Shaping a nanobody against a nuclear transport factor 2 family protein

Our target is a nuclear transport factor 2 family protein from Flavobacteriales: MKKYILFTIIAFVAFSCETKTVEVETGGGEIVMGQYAGEKLFFASDETVEIAKTMVNAYSNKDFDLVNQYSADTVYFKPPQGGEYIPIPIPANDFLAMLTDPYDSIVRNIRSIVPLKRKEGDNAGVYINFDETTYGKDGTVTKSNIIDRMWVRDGKVYRIEQWVAESN

Our starting binder is a nanobody of 114 residues: DVQLQESGGGLVQAGGSLRLSCAASGSTSGIYIMGWWRQAPGKEREFVARILYGGDTYLADSVKGRFTISIDSAENTLALQMNRLKPEDTAVYYCFAFAGRKYWGQGTQVTVSS

The predicted pose of the binder on its target:
């Protein structure tokens, strides 16, 4: 009789599972390899999201001044084919013109942006996924899905790795 | 630094073909863009063709369908195959590479006779 009242009180011990409601401050996964292996990833600031968004849109708008503004003195670019990082000195106008000159227009539609950082790091790796349609001066239309990982430090992009899947 | 050496220029009759080559040497691992520009007497240097690392190509309208740009990975050389040549293709052809900065070859003369 009296023991059954005690068992009802034990049901309230299940509220200690409220410790399971501690928000996961990271949510960004983990680093598996290299000198930081085992470290958790955290979401970086909204500023890093806006920087990546600005860079993607500035390129397609052929706003090279805006690309330069958000770039470090040199941007290290790893193309989708792999290989070594290619140093791109800023201002990058000639380089960007060589890439964009074939097209009358470039249309980008951003799907998602995921900014990741180490707890103690001074940089963020921002993954930005977008579709790109290019309208060539020759009338060719090409569609691709692109993922850039943009590395941001002190409000500037200093490294980009790119992955591309063509749709046409 | 990157050094660029063109070859394959010469005299050809209209309607004929030539193949230009460009050998890159030095610090070539950073090359992302290679291409060809040309300069006719009394004119400014004009774009002909470029190729990106990974094979994406773009040709000027004046040569599209007649010229082909390629990289021979076995010989580490850039090529420009020029078919159905016209007198207006007469120019000095310059190899170009972008590897952090722009590099130019010394040029090779192409002359197309009527």
């Amino acid at each position: 009789m009296k023991k059954y009242i005690l068992f009802t009180i034990i049901a309230f011990v299940a509220f200690s599972c409220e410790t399971k409601t501690v928000e996961v401050e990271t949510g960004g996964g983990e680093i598996v390899m290299g000198q930081y292996a085992g470290e958790k990833l955290f979401f970086a600031s909204d500023e890093t999201v806006e920087i990546a968004k600005t860079m993607v849109n500035a390129y397609s708008n052929k706003d090279f001044d805006l690309v330069n503004q958000y770039s470090a003195d040199t941007v290290y670019f790893k193309p989708p084919q792999g290989g070594e990082y290619i140093p791109i000195p800023i201002p990058a106008n000639d380089f960007l013109a060589m890439l964009t000159d074939p097209y009358d227009s470039i249309v980008r539609n951003i799907r998602s942006i995921v900014p990741l950082k180490r707890k103690e790091g001074d940089n963020a790796g921002v993954y930005i996924n977008f579709d790109e349609t290019t309208y060539g001066k020759d009338g060719t239309v090409t569609k691709s899905n692109i993922i850039d990982r943009m590395w941001v430090r002190d409000g500037k992009v200093y490294r980009i790795e790119q992955w591309v899947a063509e749709s046409n | 630094d990157v050094q660029l050496q063109e070859s394959g220029g010469g005299l050809v009759q209209a309607g004929g073909s030539l193949r230009l080559s460009c050998a890159a040497s030095g610090s070539t691992s950073g090359i992302y863009i290679m291409g060809w520009w040309r300069q006719a007497p009394g004119k400014e240097r004009e774009f002909v063709a470029r190729i990106l690392y990974g094979g994406d190509t773009y040709l000027a309208d004046s040569v599209k369908g007649r010229f082909t740009i390629s990289i021979d990975s076995a010989e580490n050389t850039l090529a420009l195959q020029m078919n159905r040549l016209k007198p207006e293709d007469t120019a000095v052809y310059y190899c170009f590479a972008f590897a952090g900065r722009k590099y130019w070859g010394q040029g090779t003369q192409v002359t197309v006779s009527s």

The site takes in a strand surface on the target, with Phe77 and Ile86 to Pro89, a helical stretch carrying Asp94, Phe95, Met98 and Leu99, and nearby loops bearing Gln81, Glu84 and Pro102. Numbering runs sequentially along each chain, with no antibody scheme. Every structure and binding effect here is computed, and none is measured.

We begin with S29F, G54E and D56E together, and against the running best, our starting design, predicted binding is far worse. The binder's original residues, in CDR1 and CDR2, only graze the target's Glu84, Gln81 and Tyr103 respectively. The variant has no reliable pose, and we cannot tell which substitution is responsible.

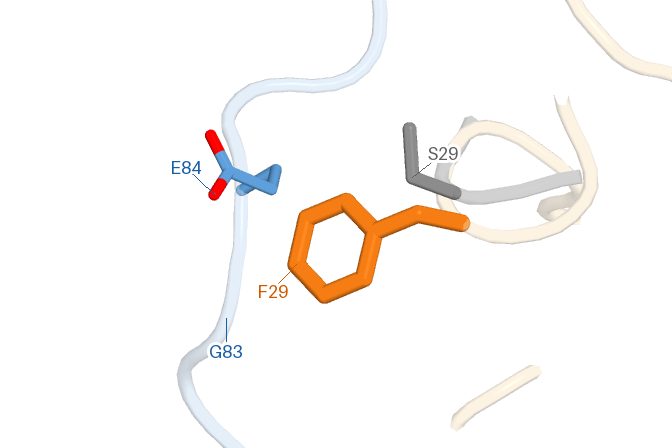
S29F laid onto the earlier pose near Gly83 and Glu84, with the old side chain gray, the new one orange and target residues blue. Here and below, any dashes link polar atoms that lie close in one sampled model; the discussion ignores those that don't recur across predictions.

Next comes F98L, in CDR3, which for this binder is predicted to be roughly neutral. Phe98 rests against the target's Phe95, and leucine keeps that contact while also reaching Asp94. A smaller hydrophobic side chain apparently serves about as well here. We keep the phenylalanine.

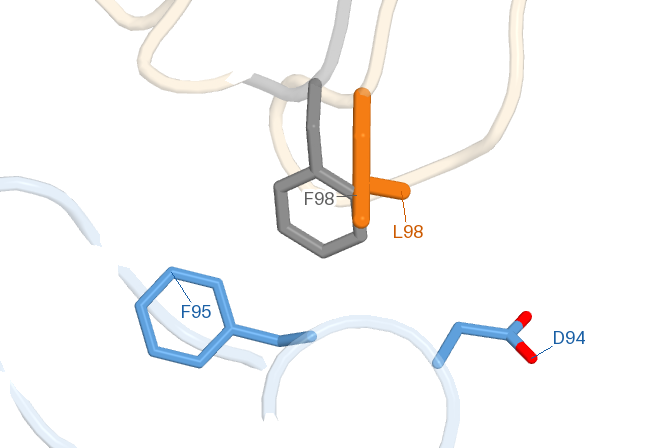
F98L beside the target's Asp94 and Phe95.

With R50W, Y53N and Y58M, all in CDR2, modelled engagement of the target is greatly reduced. Beforehand, the binder's Arg50 brushes the target's Met98, Leu99 and Pro102, while its Tyr53 lies against Gln81 and its Tyr58 against Pro102. Afterwards there is no dependable pose. Losing two aromatic surfaces could explain this, as could crowding by the tryptophan.

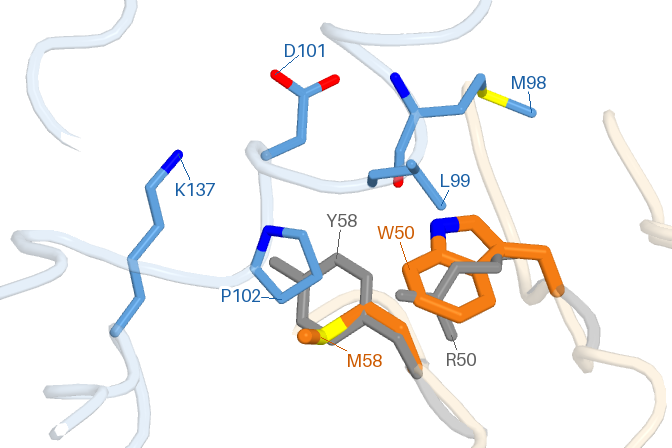
Y58M and R50W laid onto the earlier pose, near the target's Met98, Leu99 and Pro102.

Y32Q, in CDR1, likely makes a far poorer binder than the running best. Tyr32 nestles among the target's Phe77, Pro79, Ile86 and Phe95, and with glutamine the complex cannot be placed with confidence. A flexible polar side chain is presumably a poor replacement for a ring in such hydrophobic surroundings.

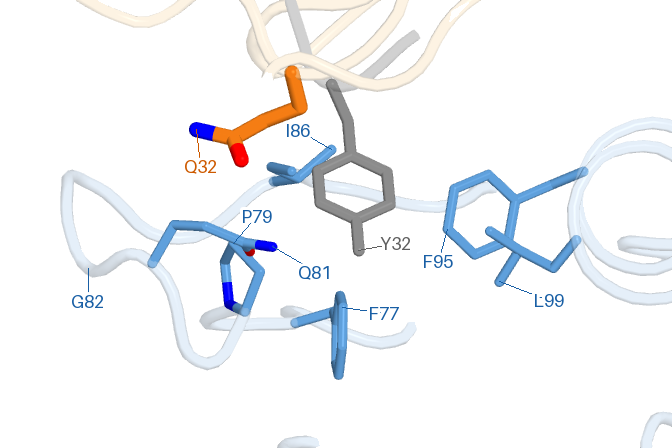
Y32Q among the target's Phe77, Pro79, Ile86 and Phe95.

Here is the call for Y32F, G55S and F98W: predicted binding is down. The binder's position 32 keeps its ring but loses the hydroxyl, Gly55 had no consistent target contact, and position 98 grows where it met the target's Phe95. The resulting pose is uncertain. The hydroxyl may matter, but this step does not isolate it.

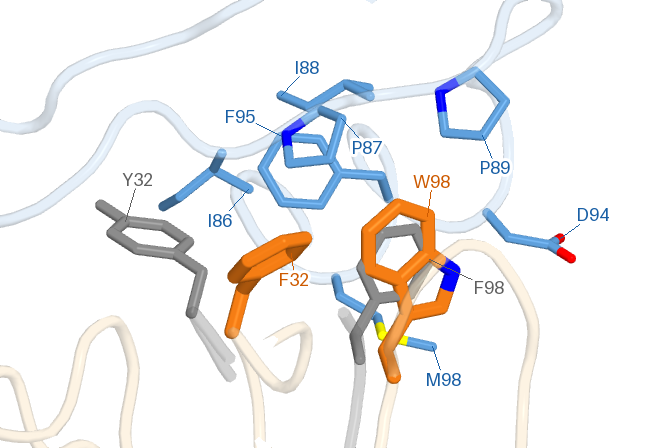
Y32F and F98W near the target's Ile86, Ile88, Phe95 and Met98.

The computed effect of G54T on binding is strongly detrimental. The binder's Gly54 hardly meets the target's Gln81, yet threonine leaves no trustworthy pose. Glycine takes little room and allows backbone angles that other residues resist, so CDR2 may depend on either property.

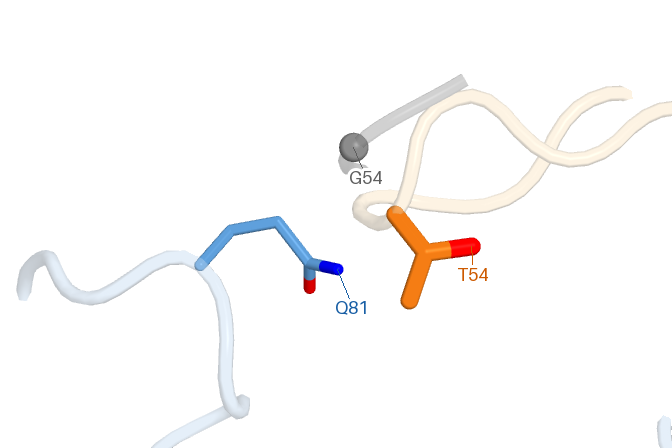
G54T beside the target's Gln81.

Now take D56S, which is predicted to be worse than the running best. The binder's Asp56 only skims the target's Tyr103, and the serine variant has no settled pose. So faint a contact does not explain the loss.

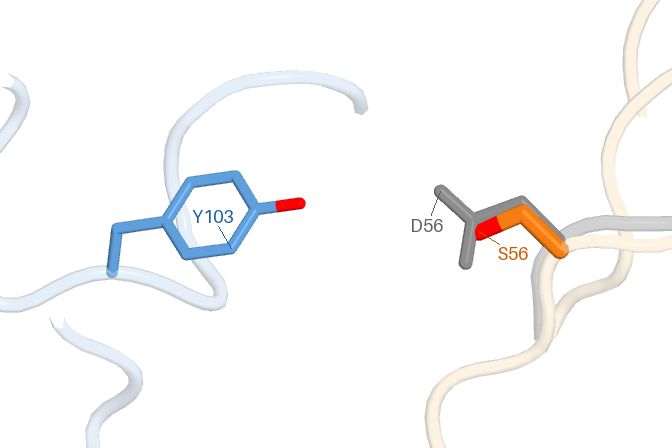
D56S beside the target's Tyr103.

For this binder, G30L is expected to help binding. Gly30, in CDR1, just brushes the target's Ile86, whereas leucine lies against Glu84, and the binder's Phe98 picks up contact with the target's Met98. The larger side chain probably covers surface that glycine left unused. This becomes the running best.

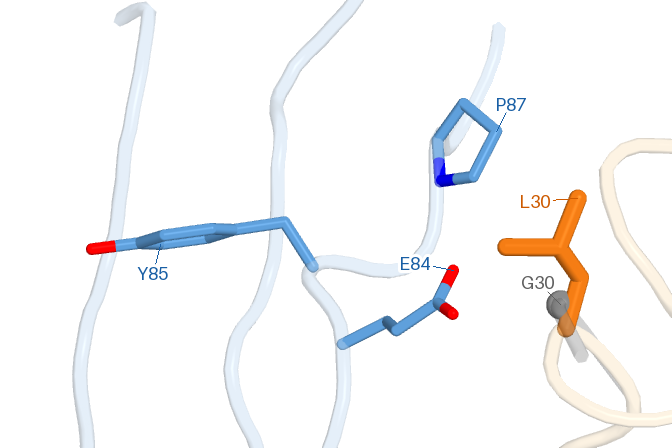
G30L near the target's Glu84, Tyr85 and Pro87.

With G54S on that new background, predicted engagement falls sharply. The light touch of the binder's Gly54 on the target's Gln81 again gives way to an unreliable pose. Even a small side chain is costly, which strengthens the inference that this loop needs glycine. We stay with the G30L design.

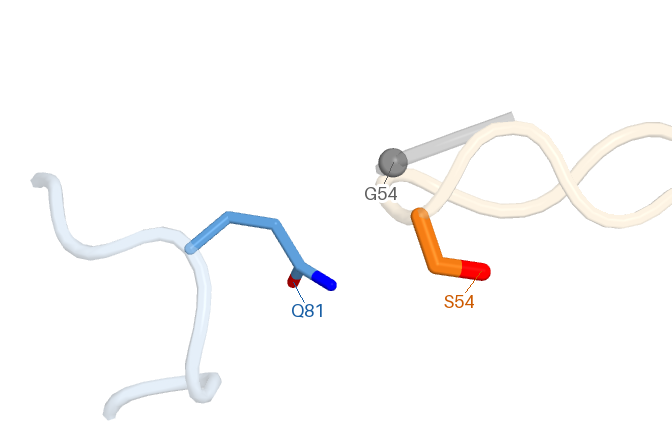
G54S laid onto the earlier pose, beside the target's Gln81.

L30W, Y53R and F98W together likely give a better binder than the running best. Where the binder's Leu30 leaned on the target's Glu84, tryptophan hydrogen-bonds to it and lies against Pro87, a pairing suited to a broad ring with an NH donor. Arg53 keeps the tyrosine's contact with the target's Gln81, extends to Pro79 and hydrogen-bonds to the backbone of Gly82, as a long chain with a polar tip can.

The binder's Trp98 meets the target's Ile88, Phe95 and Met98, just as Phe98 does by this stage, and the binder's Lys102 now also rests against Asp94. We carry all three substitutions forward, without knowing how the credit divides.

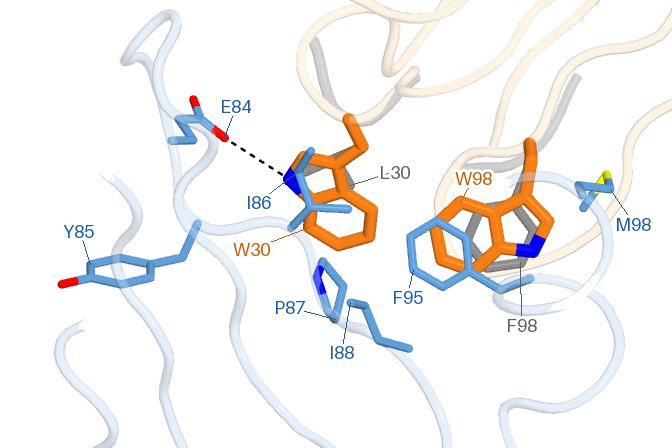
F98W and L30W near the target's Glu84, Pro87, Ile88, Phe95 and Met98.

For F96M, in CDR3, the call is that predicted binding goes up. Phe96 presses against the target's Met98, while methionine scarcely reaches it. The binder's Lys102 moves onto Met98 too, giving up its packing and salt bridge with the target's Asp94. These contacts do not readily explain a gain, though a flexible side chain might let its neighbors settle. This is the new running best.

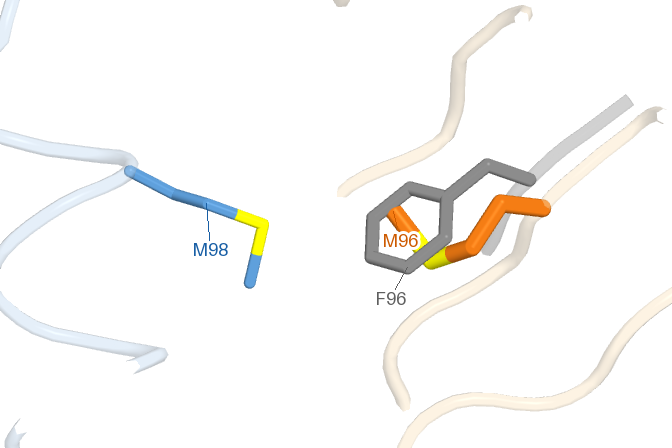
F96M beside the target's Met98.

The modelled effect of G54S, Y58E and K102R on binding is very unfavorable. The binder's Ser54 still grazes the target's Gln81. Glu58 keeps the contact with Pro102 but loses the one tyrosine made with Asp101, where a second negative charge may be unwelcome. Arg102 trades the lysine's contact with the target's Met98 for a salt bridge to Asp94, which does not rescue the design. Since G54S was already costly alone, we cannot convict the other two.

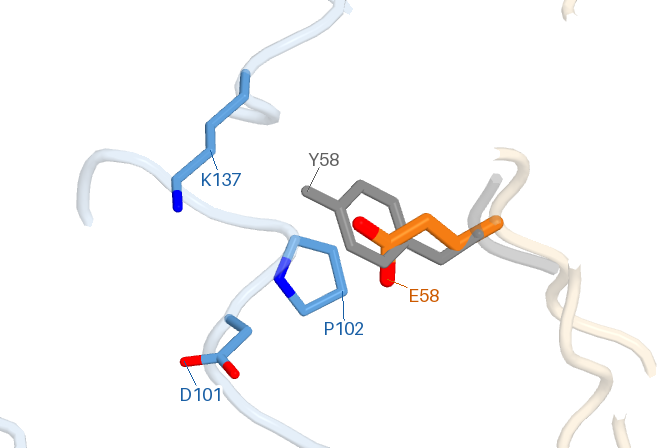
Y58E near the target's Asp101, Pro102 and Lys137.

Compared with the running best, R53Y, D56N and W98F together are predicted to be far worse. Back as tyrosine, the binder's position 53 keeps the target's Gln81 but loses Pro79 and the hydrogen bond to Gly82. Phe98 holds the target's Phe95 and Met98 but lets go of Ile88, and Asn56 skims Tyr103 as aspartate did. The binder's Lys102 regains contact with Asp94, but Ser29 and Trp30 both lose their hydrogen bonds to the target's Glu84. The damage thus spreads into CDR1, and no single substitution can be blamed.

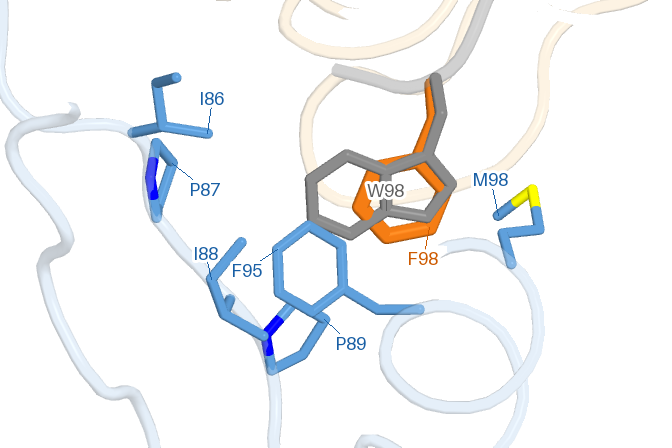
W98F near the target's Ile88, Phe95 and Met98.

For this binder, Y32L, R50Q and L52D are expected to hinder binding severely. In the running best, Tyr32 reaches the target's Leu99 as well as its earlier partners, Arg50 hydrogen-bonds to the backbone of Met98, and Leu52 sits against Leu99. The variant has no credible pose. Plausibly it suffers from losing the ring, shortening a hydrogen-bond donor or putting a charge beside a leucine.

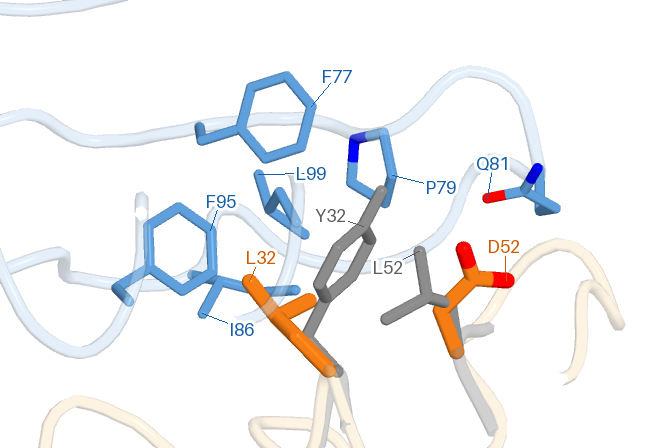
Y32L and L52D laid onto the earlier pose, near the target's Phe77, Ile86, Phe95 and Leu99.

Y32W on its own greatly reduces predicted engagement. The tryptophan still meets the target's Phe77, Pro79, Ile86 and Phe95, but misses Leu99. Meanwhile the binder's Arg53 loses its contact with Gln81 and its hydrogen bond to Gly82. The bigger ring seems to disturb the neighboring fit, so being aromatic is probably not enough.

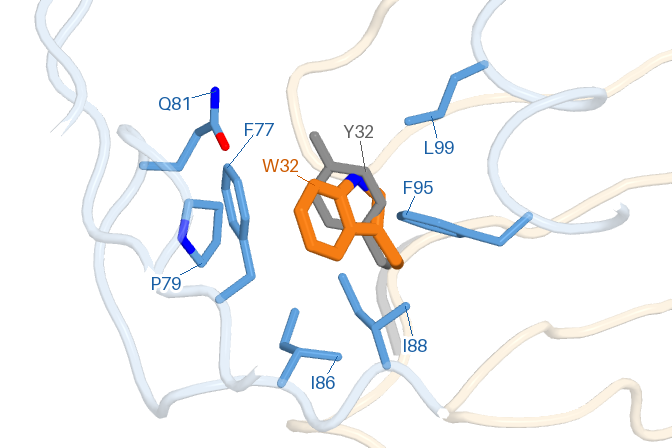
Y32W among the target's Phe77, Pro79, Ile86, Phe95 and Leu99.

The best design overall is therefore the one reached with F96M. It differs from the start by G30W, Y53R, F96M and F98W, has a confidently modelled interface, and is predicted to bind far better.

Its sequence is: DVQLQESGGGLVQAGGSLRLSCAASGSTSWIYIMGWWRQAPGKEREFVARILRGGDTYLADSVKGRFTISIDSAENTLALQMNRLKPEDTAVYYCMAWAGRKYWGQGTQVTVSS

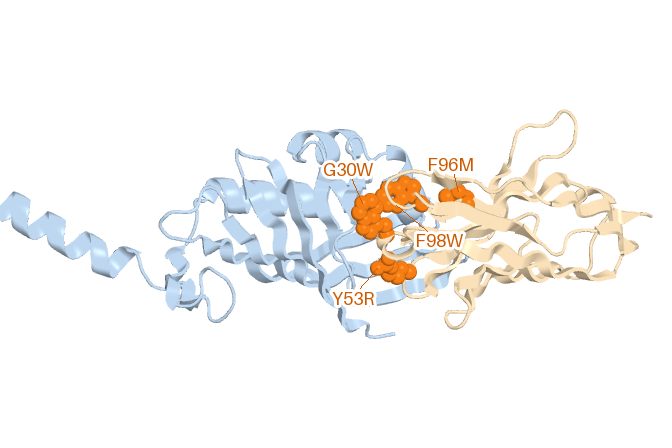
The whole final complex, with the target pale blue, the binder pale orange and side chains that differ from the start as orange spheres.

So what does this target want? The predictions favor a hydrophobic center, with the binder's Tyr32 among the target's Phe77, Pro79, Ile86, Phe95 and Leu99. Every variant replacing that tyrosine fares worse. Around it, the binder's Ile33, Leu52 and Trp98 cover the target's Phe95, Met98 and Leu99, and Tyr58 lies over Asp101 and Pro102. Methionine is preferred to phenylalanine at binder position 96.

At the edges, the predictions favor side chains that combine reach with hydrogen bonding: Trp30, joined by Ser29, at the target's Glu84, Arg53 at the Gly82 backbone, and Arg50 at the Met98 backbone. Trp30, Arg53 and Trp98 are supported as a group. A salt bridge to the target's Asp94 appears dispensable. Finally, the predictions argue against replacing the binder's Gly54 or Asp56, however little they touch the target.